Biochemist: The target is a PepSY domain-containing protein from Chloroflexota, possibly just one domain of it: MDPKTIKSISAQIYRQFPEMSGIAPKVRARPVPESQRAFKKPAAPTYLLNYQTKAALPEGKSISRWVRVVVDAQGKIIKITTSH

The starting antibody Fv, numbered sequentially along each chain, is: VH: EVQLQESGPSLVKPSQTLSLTCSVTGDSNPYFETSWIRKFPGNKLEYMGYIVSSGRTYYHPSLKSRISITRDTSKNQYYLQLNSVTTEDTATYYCARDNLAYWGQGTSVTVSS VL: DIVLTQSPATLSVTPGDSVSLSCRASQSVSFFLHWYQQKSHESPRLLIKYADTLESGIPSRFSGSGSGTDFTLSINSVETEDFGMYFCQQDKSDPFTFGGGTKLEIK

Backbone model:
């Protein structure tokens, strides 16, 4: 996945989740498991972009905050999940 | 397939509140940004603001004192309120989705006595 | 606010001509520049996203180029359905802004 596509996805994510601004995602390719479902395969693998930061809690504690974005080979956002 | 439809009054009197609804049908995209754009007479486009999937909003600074964008996620509807309108608010109003890839048909609003 | 200046304001051509439309930003928008077509009584239609990426379903005679402040939409061999308004739009910085448009009309 090229850097321009990562920057364009990230700009969209930073608008949705301003707490992630400036965080570079970890990127992984992920094929859809075929053995679990009867459906048409995508033409190319999808990608997972993981944006992660820490949120401060009282008493000096912290909790991990993450946004995980699944995109197709053209960089179209398919799914977003969050830590909440 | 995603479809957007604007609805609301076509005529509003000065000093009143303009209220518009954007109804979204079809498969929902995991990216929930919904935007309001207007086109003035003379073909000038203005980006008014957006609401994201979390409910957080952004408003154009020139409108911030008068605009409200809200939603009802159970109905998949998005609302524009513009308070204290003047004749300068006469425009065609559009809602759009997915970074302005999908647009409604637009609804023409005239502000006149 | 980032001002987008489109030129020319009007472009008169014969079908089959190749044309280029300019959009100039008052400050860098990197590649966060998009092109739309709007015909009379229609909603805007996205043509080019992120300066040079053709939207799905848009004819290949449309292309985009540029980065930073200077951007070009090119139409190779204009067809009769291509006449209408063309707008550039940036989403690099809030507020998002549109250019003033270029009218493509038949000579």

Structural biologist: All the structures are models, and the effects on binding are estimates that no experiment has tested.

Biochemist: What does heavy P30S + heavy S54A do?

Structural biologist: Predicted binding is essentially unchanged, and neither substitution is kept. Position 30, in CDR-H1, makes no steady contact as proline or serine. In CDR-H2, S54 only grazes target Q16, and alanine loses that touch. Nearby, heavy Y31 gains packing on target T82 and heavy E33 a hydrogen bond to target Q16, without net benefit.

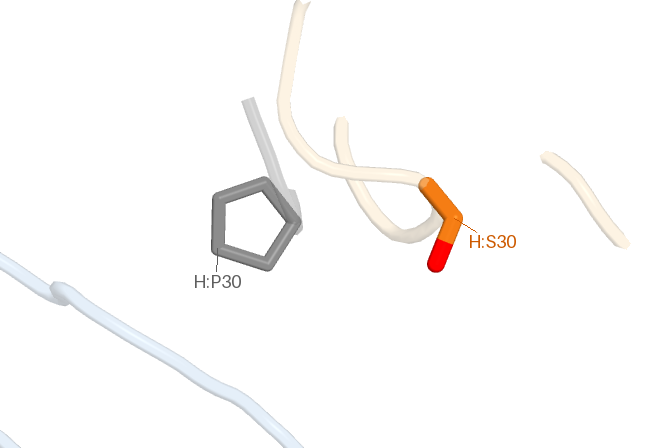
Heavy P30S, with the old binder laid onto the new pose and no target residue near enough to draw; close-ups show old side chains in gray, new ones in orange and target residues in blue. These views use one predicted model apiece and draw its polar contacts as dashes; the description keeps to bonds found in a majority of the models.

Biochemist: And light F32I, in CDR-L1?

Structural biologist: That variant is a far poorer predicted binder, so the phenylalanine stays. Its ring rests on A11 in a target helix, whereas with isoleucine the complex cannot be modeled reliably. Alanine's small side chain leaves room for a flat ring against the helix, and a shorter, branched residue probably cannot cover the same surface.

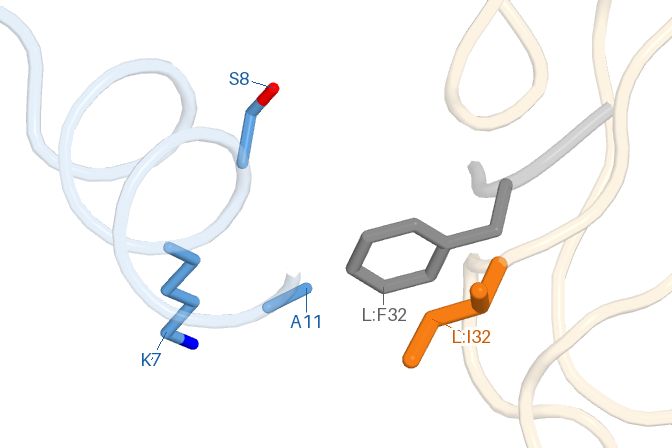
Light F32I with target K7, S8 and A11.

Biochemist: How about heavy Y50W + light F31G?

Structural biologist: The pair is predicted to weaken binding severely and is dropped. Originally, heavy Y50 in CDR-H2 lies against target R15, and light F31 in CDR-L1 against target K4 and K7. The variant has no trustworthy pose. Tryptophan might crowd the arginine, and glycine removes a whole ring, but their effects cannot be separated.

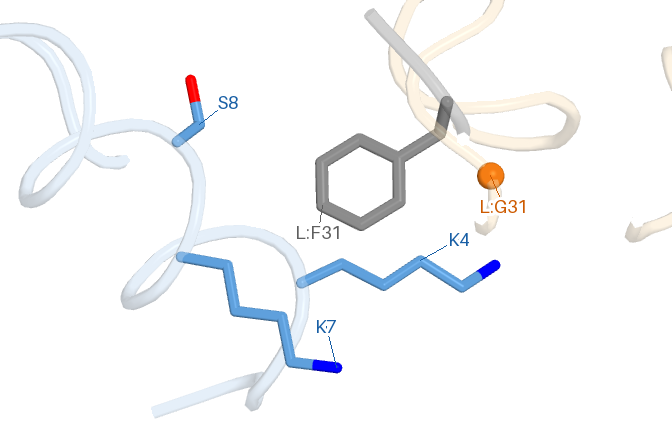
Light F31G with target K4, K7 and S8.

Biochemist: What happens with light S30D?

Structural biologist: It is predicted to strengthen binding, and this variant becomes the working design. The CDR-L1 serine has no lasting contact, while aspartate forms a salt bridge with target K7. Light F32 now packs on that lysine too. The gain plausibly comes from serving both parts of a lysine, with a carboxylate at its charged tip and a ring along its hydrocarbon stem.

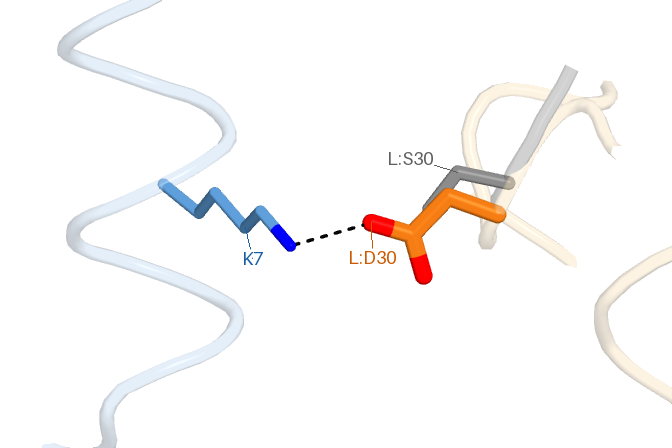
Light S30D with target K7.

Biochemist: What about heavy D98Q + light T53R on top of that?

Structural biologist: Predicted binding is stronger, and both enter the working design. In CDR-L2, T53 hardly reaches target K4. Arginine forms a salt bridge with target D2, hydrogen-bonds to T5 and packs on K4, although that brings like charges together. In CDR-H3, D98 brushes target K76, and glutamine brushes K76 and I77. Elsewhere, heavy F32 gains packing on target I77, while heavy E33 loses its salt bridge to target R15. The arginine looks the likelier contributor, but this variant alone cannot establish that.

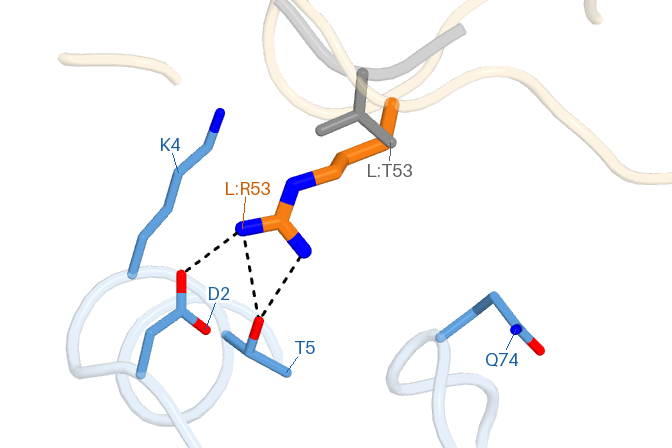
Light T53R with target D2, K4, T5 and Q74.

Biochemist: What does heavy F32L do in CDR-H1?

Structural biologist: It gives a better predicted binder and is carried forward. Leucine makes less contact with target I77 than phenylalanine does, but its neighbors gain. Heavy N29 hydrogen-bonds to the I77 backbone, and heavy Y31 packs on I78 and K79 in the target's strand, leaving F17. Heavy S53 loses a backbone hydrogen bond to target Q16, and heavy N99 its packing on target Q12. My inference is that the smaller side chain lets the loop settle against the strand.

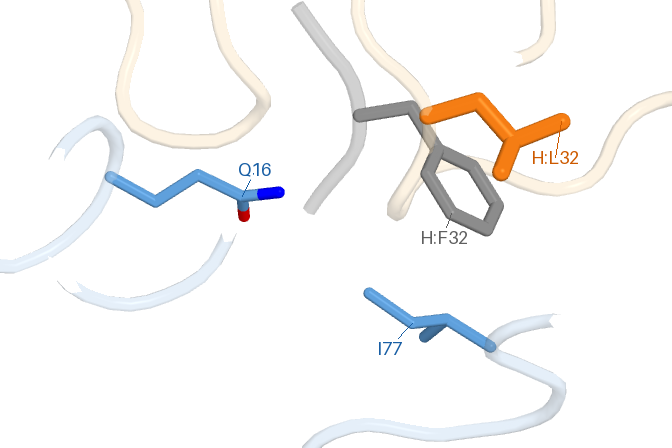
Heavy F32L with target Q16 and I77.

Biochemist: And heavy Y58F, in CDR-H2?

Structural biologist: Predicted binding holds level, and the working design keeps tyrosine. Its hydroxyl hydrogen-bonds to the backbone of target R15, while phenylalanine packs on that residue instead. Either the packing compensates or the bond is worth little, as is common where water can take its place.

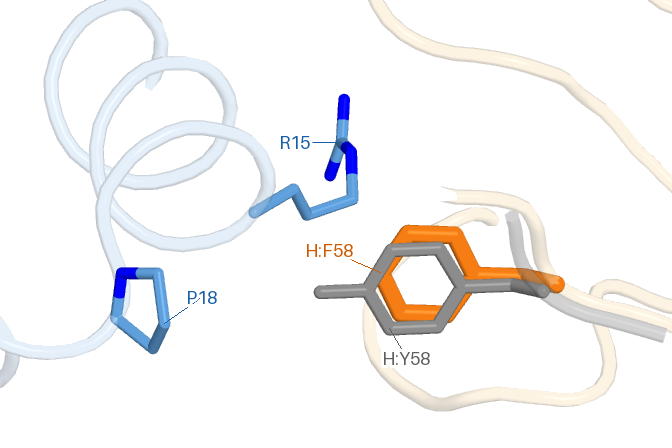
Heavy Y58F with target R15 and P18.

Biochemist: How does the same exchange fare at light Y50F?

Structural biologist: There is no appreciable predicted change, so it is not adopted. Both versions of this CDR-L2 residue make a backbone hydrogen bond with target K4 and pack on target S8, neither of which needs the hydroxyl. Heavy Y31 also picks up packing on target I77, to no evident advantage.

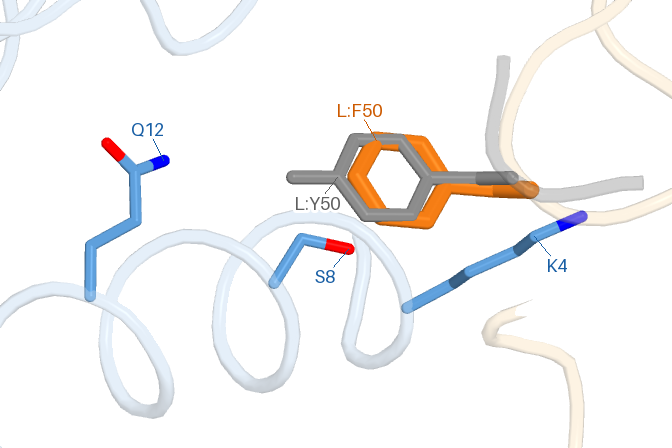
Light Y50F with target K4, S8 and Q12.

Biochemist: What about heavy R56L, in CDR-H2?

Structural biologist: Leucine is predicted to diminish binding, so arginine remains. Both pack on target P18, and the contacts do not explain the difference. Arginine does hydrogen-bond to the target R15 backbone in the starting model, so its reach and polarity may matter, but that bond is absent from the working design.

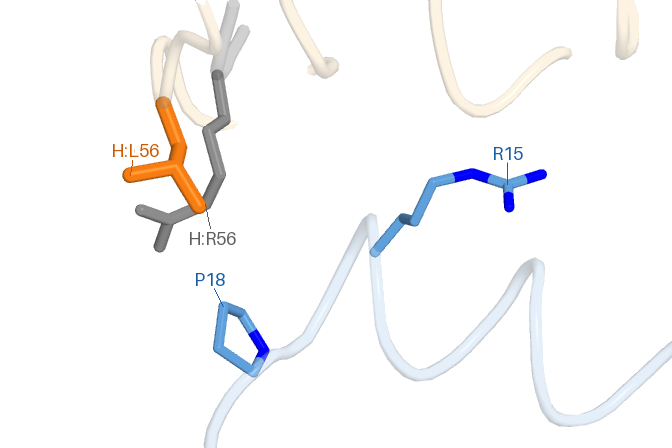
Heavy R56L with target R15 and P18.

Biochemist: And light F31Y?

Structural biologist: Predicted binding is weaker, and phenylalanine is retained. Tyrosine preserves the packing on target K4 and K7 and adds a hydrogen bond to the K4 backbone, so no lost contact accounts for this. Perhaps the hydroxyl costs more to strip of water than the bond repays.

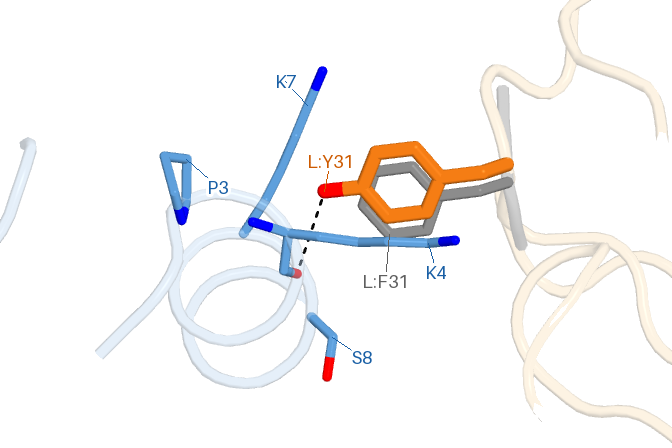
Light F31Y with target P3, K4, K7 and S8.

Biochemist: What does heavy Q98L do?

Structural biologist: It makes a comparable predicted binder and is not taken up. In the working design, glutamine packs on K76 in a target loop, and leucine does likewise. The contact apparently has no need of the amide, nor does it benefit from a more hydrophobic partner.

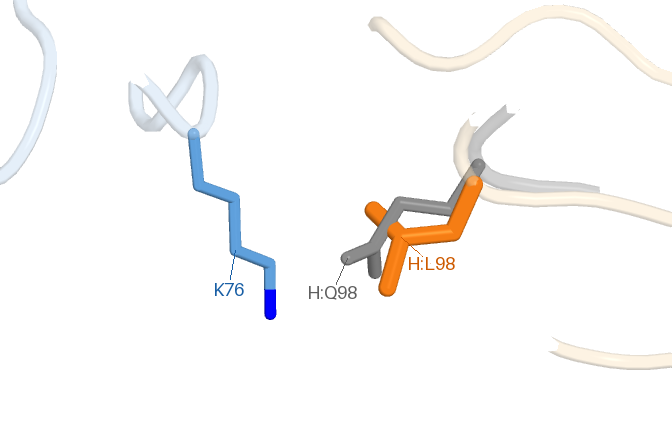
Heavy Q98L with target K76.

Biochemist: And next door in CDR-H3, heavy N99Q?

Structural biologist: Predicted binding stays about the same, and asparagine stays with it. Both hydrogen-bond to target Q12, and the longer glutamine also packs against it. An amide can donate and accept hydrogen bonds, which suits a glutamine partner, and either length seems to fit.

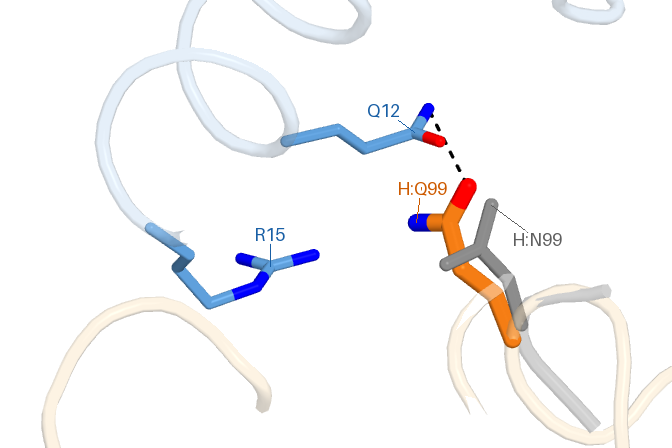
Heavy N99Q with target Q12 and R15.

Biochemist: How about heavy Y31F?

Structural biologist: The predicted effect is negligible, leaving the working design as it is. Phenylalanine keeps the packing on target I78, K79 and I80, though tyrosine's backbone hydrogen bond with target Q16 disappears. That suggests the useful feature is the ring lying on the strand's hydrocarbon surface.

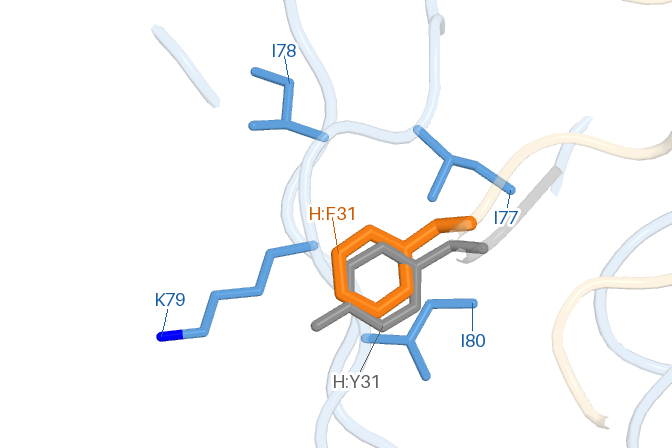
Heavy Y31F with target I77, I78, K79 and I80.

Biochemist: What happens with heavy N99Y + light F31N?

Structural biologist: This is a much poorer predicted binder, and both are discarded. Light N31 scarcely touches target K4, where phenylalanine covers K4 and K7. Heavy Y99 trades the hydrogen bond to target Q12 for one to Q16, and packs on Q12 and R15. Heavy S53, heavy Y102 and light Y50 gain hydrogen bonds to target Q16, K76 and Q12, respectively. However, heavy N29 lets go of target I77, and heavy Y31 of I78 and K79. Either substitution could be responsible for the decline.

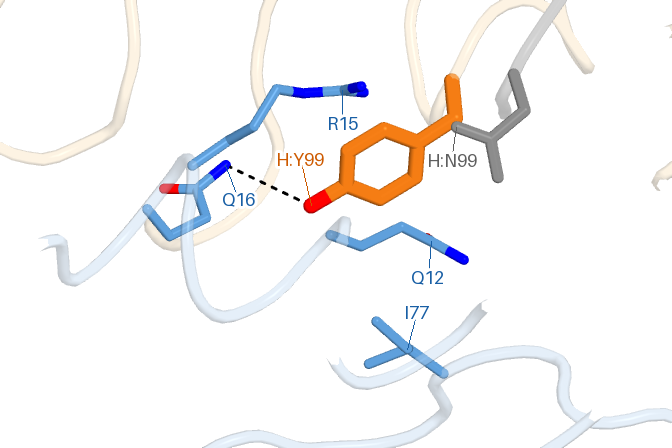
Heavy N99Y with target Q12, R15, Q16 and I77.

Biochemist: And heavy Y31Q + light R53T?

Structural biologist: Together they are predicted to weaken binding, so neither is kept. Heavy Q31 retains the backbone hydrogen bond with target Q16 but loses the packing along I78, K79 and I80. Light T53 gives up arginine's bonds to target D2 and T5 and only skims K4. Heavy N29 also loses its bond to target I77, while light F31 gains contact with target S8 and light Y50 with Q12. With both ends of the interface altered, I cannot apportion the loss.

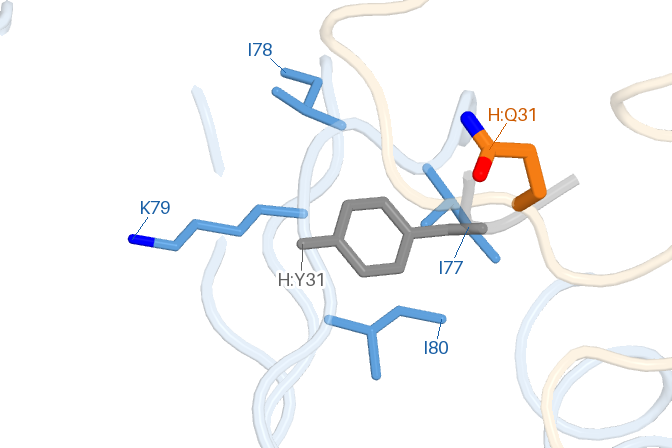
Heavy Y31Q with target I77, I78, K79 and I80.

Biochemist: Light R53 sits near a positive charge on the target. What does light R53D do?

Structural biologist: Predicted binding is weaker, and the arginine stays. Aspartate replaces the like-charge pairing with a salt bridge to target K4, but forfeits the packing there and the bonds to D2 and T5. Light D52 already pairs with K4, so another acid may add little, and it could also repel target D2.

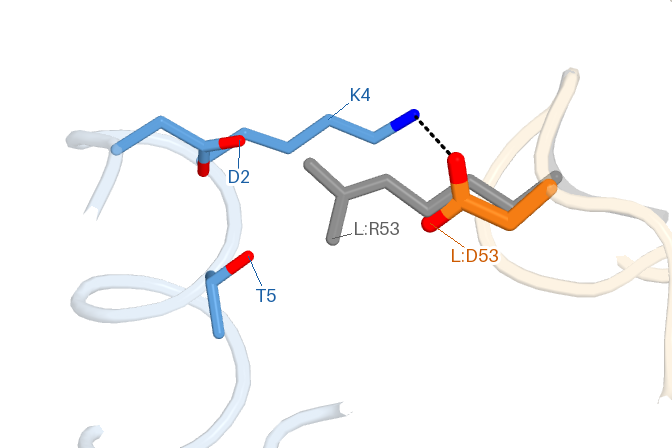
Light R53D with target D2, K4 and T5.

Biochemist: What about heavy N99F?

Structural biologist: It is predicted to diminish binding and is set aside. The ring packs on target Q12 but cannot keep asparagine's hydrogen bond. Light Y50 bonds to Q12 instead, and light D91 forms a salt bridge with target R15. Meanwhile, heavy N29 and Y31 lose the same contacts with target I77, I78 and K79 as in the variant containing N99Y. Since glutamine is tolerated, I infer that an aromatic ring here is bulky enough to dislodge CDR-H1.

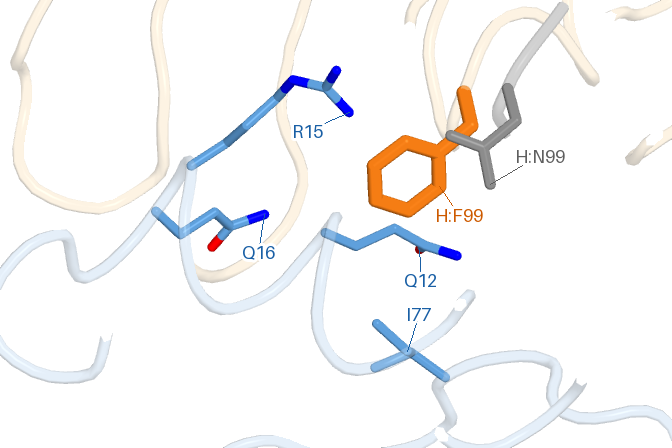
Heavy N99F with target Q12, R15, Q16 and I77.

Biochemist: And heavy Q98D, restoring the original residue?

Structural biologist: Predicted binding hardly moves, so glutamine remains. Aspartate swaps packing on target K76 for a salt bridge, and heavy N99 gains a hydrogen bond to target R15. With aspartate, glutamine and leucine all comparable here, the earlier gain from heavy D98Q + light T53R most likely comes from the arginine.

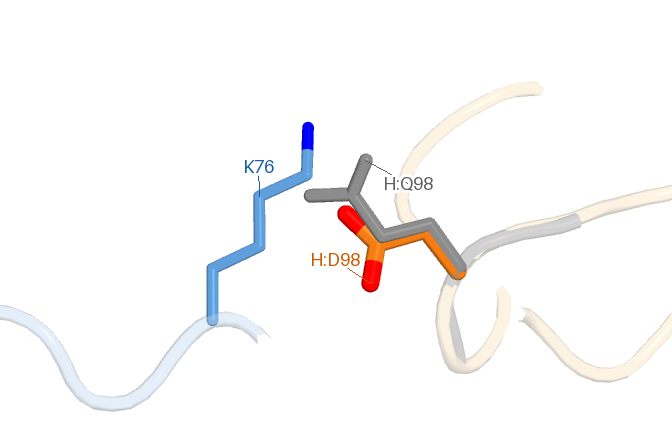
Heavy Q98D with target K76.

Biochemist: Which design comes out best overall?

Structural biologist: The one carrying heavy F32L + heavy D98Q + light S30D + light T53R. It is a far better predicted binder than the start, although its modeled interface is only moderately certain. Its sequence is: VH: EVQLQESGPSLVKPSQTLSLTCSVTGDSNPYLETSWIRKFPGNKLEYMGYIVSSGRTYYHPSLKSRISITRDTSKNQYYLQLNSVTTEDTATYYCARQNLAYWGQGTSVTVSS VL: DIVLTQSPATLSVTPGDSVSLSCRASQSVDFFLHWYQQKSHESPRLLIKYADRLESGIPSRFSGSGSGTDFTLSINSVETEDFGMYFCQQDKSDPFTFGGGTKLEIK

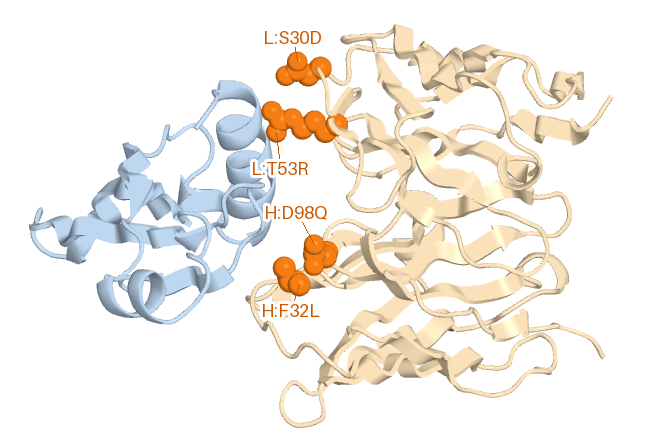
The whole final complex, with the target in pale blue, the binder in pale orange and side chains that differ from the start as orange spheres.

Biochemist: So what does this target want from a binder?

Structural biologist: Along the target's K4 to A11 stretch, the predictions favor rings flanked by matching charges. That means phenylalanine at light 31 and 32, tyrosine or phenylalanine at light 50, aspartate at light 30 for target K7, and arginine at light 53 for target D2 and T5. Light D52 pairs with target K4, though it is never varied.

In the middle, they favor an amide at heavy 99 facing target Q12, and arginine at heavy 56 beside target P18. In the final model, target R15 is held by heavy Y50, heavy Y58, light F96 and the regained salt bridge from heavy E33. Against the target's I78 to I80 strand, an aromatic ring at heavy 31 with leucine beside it at 32 fares well. Heavy 98 is permissive, and the hydroxyls at heavy 31, heavy 58 and light 50 each appear dispensable.

The predictions argue against isoleucine at light 32, tyrosine at light 31, aspartate at light 53, leucine at heavy 56 and an aromatic ring at heavy 99. Removing the light 31 ring is also suspect, though it is only tried alongside other substitutions. An extra hydrogen bond or salt bridge is no guarantee of stronger predicted binding, especially when it displaces existing packing.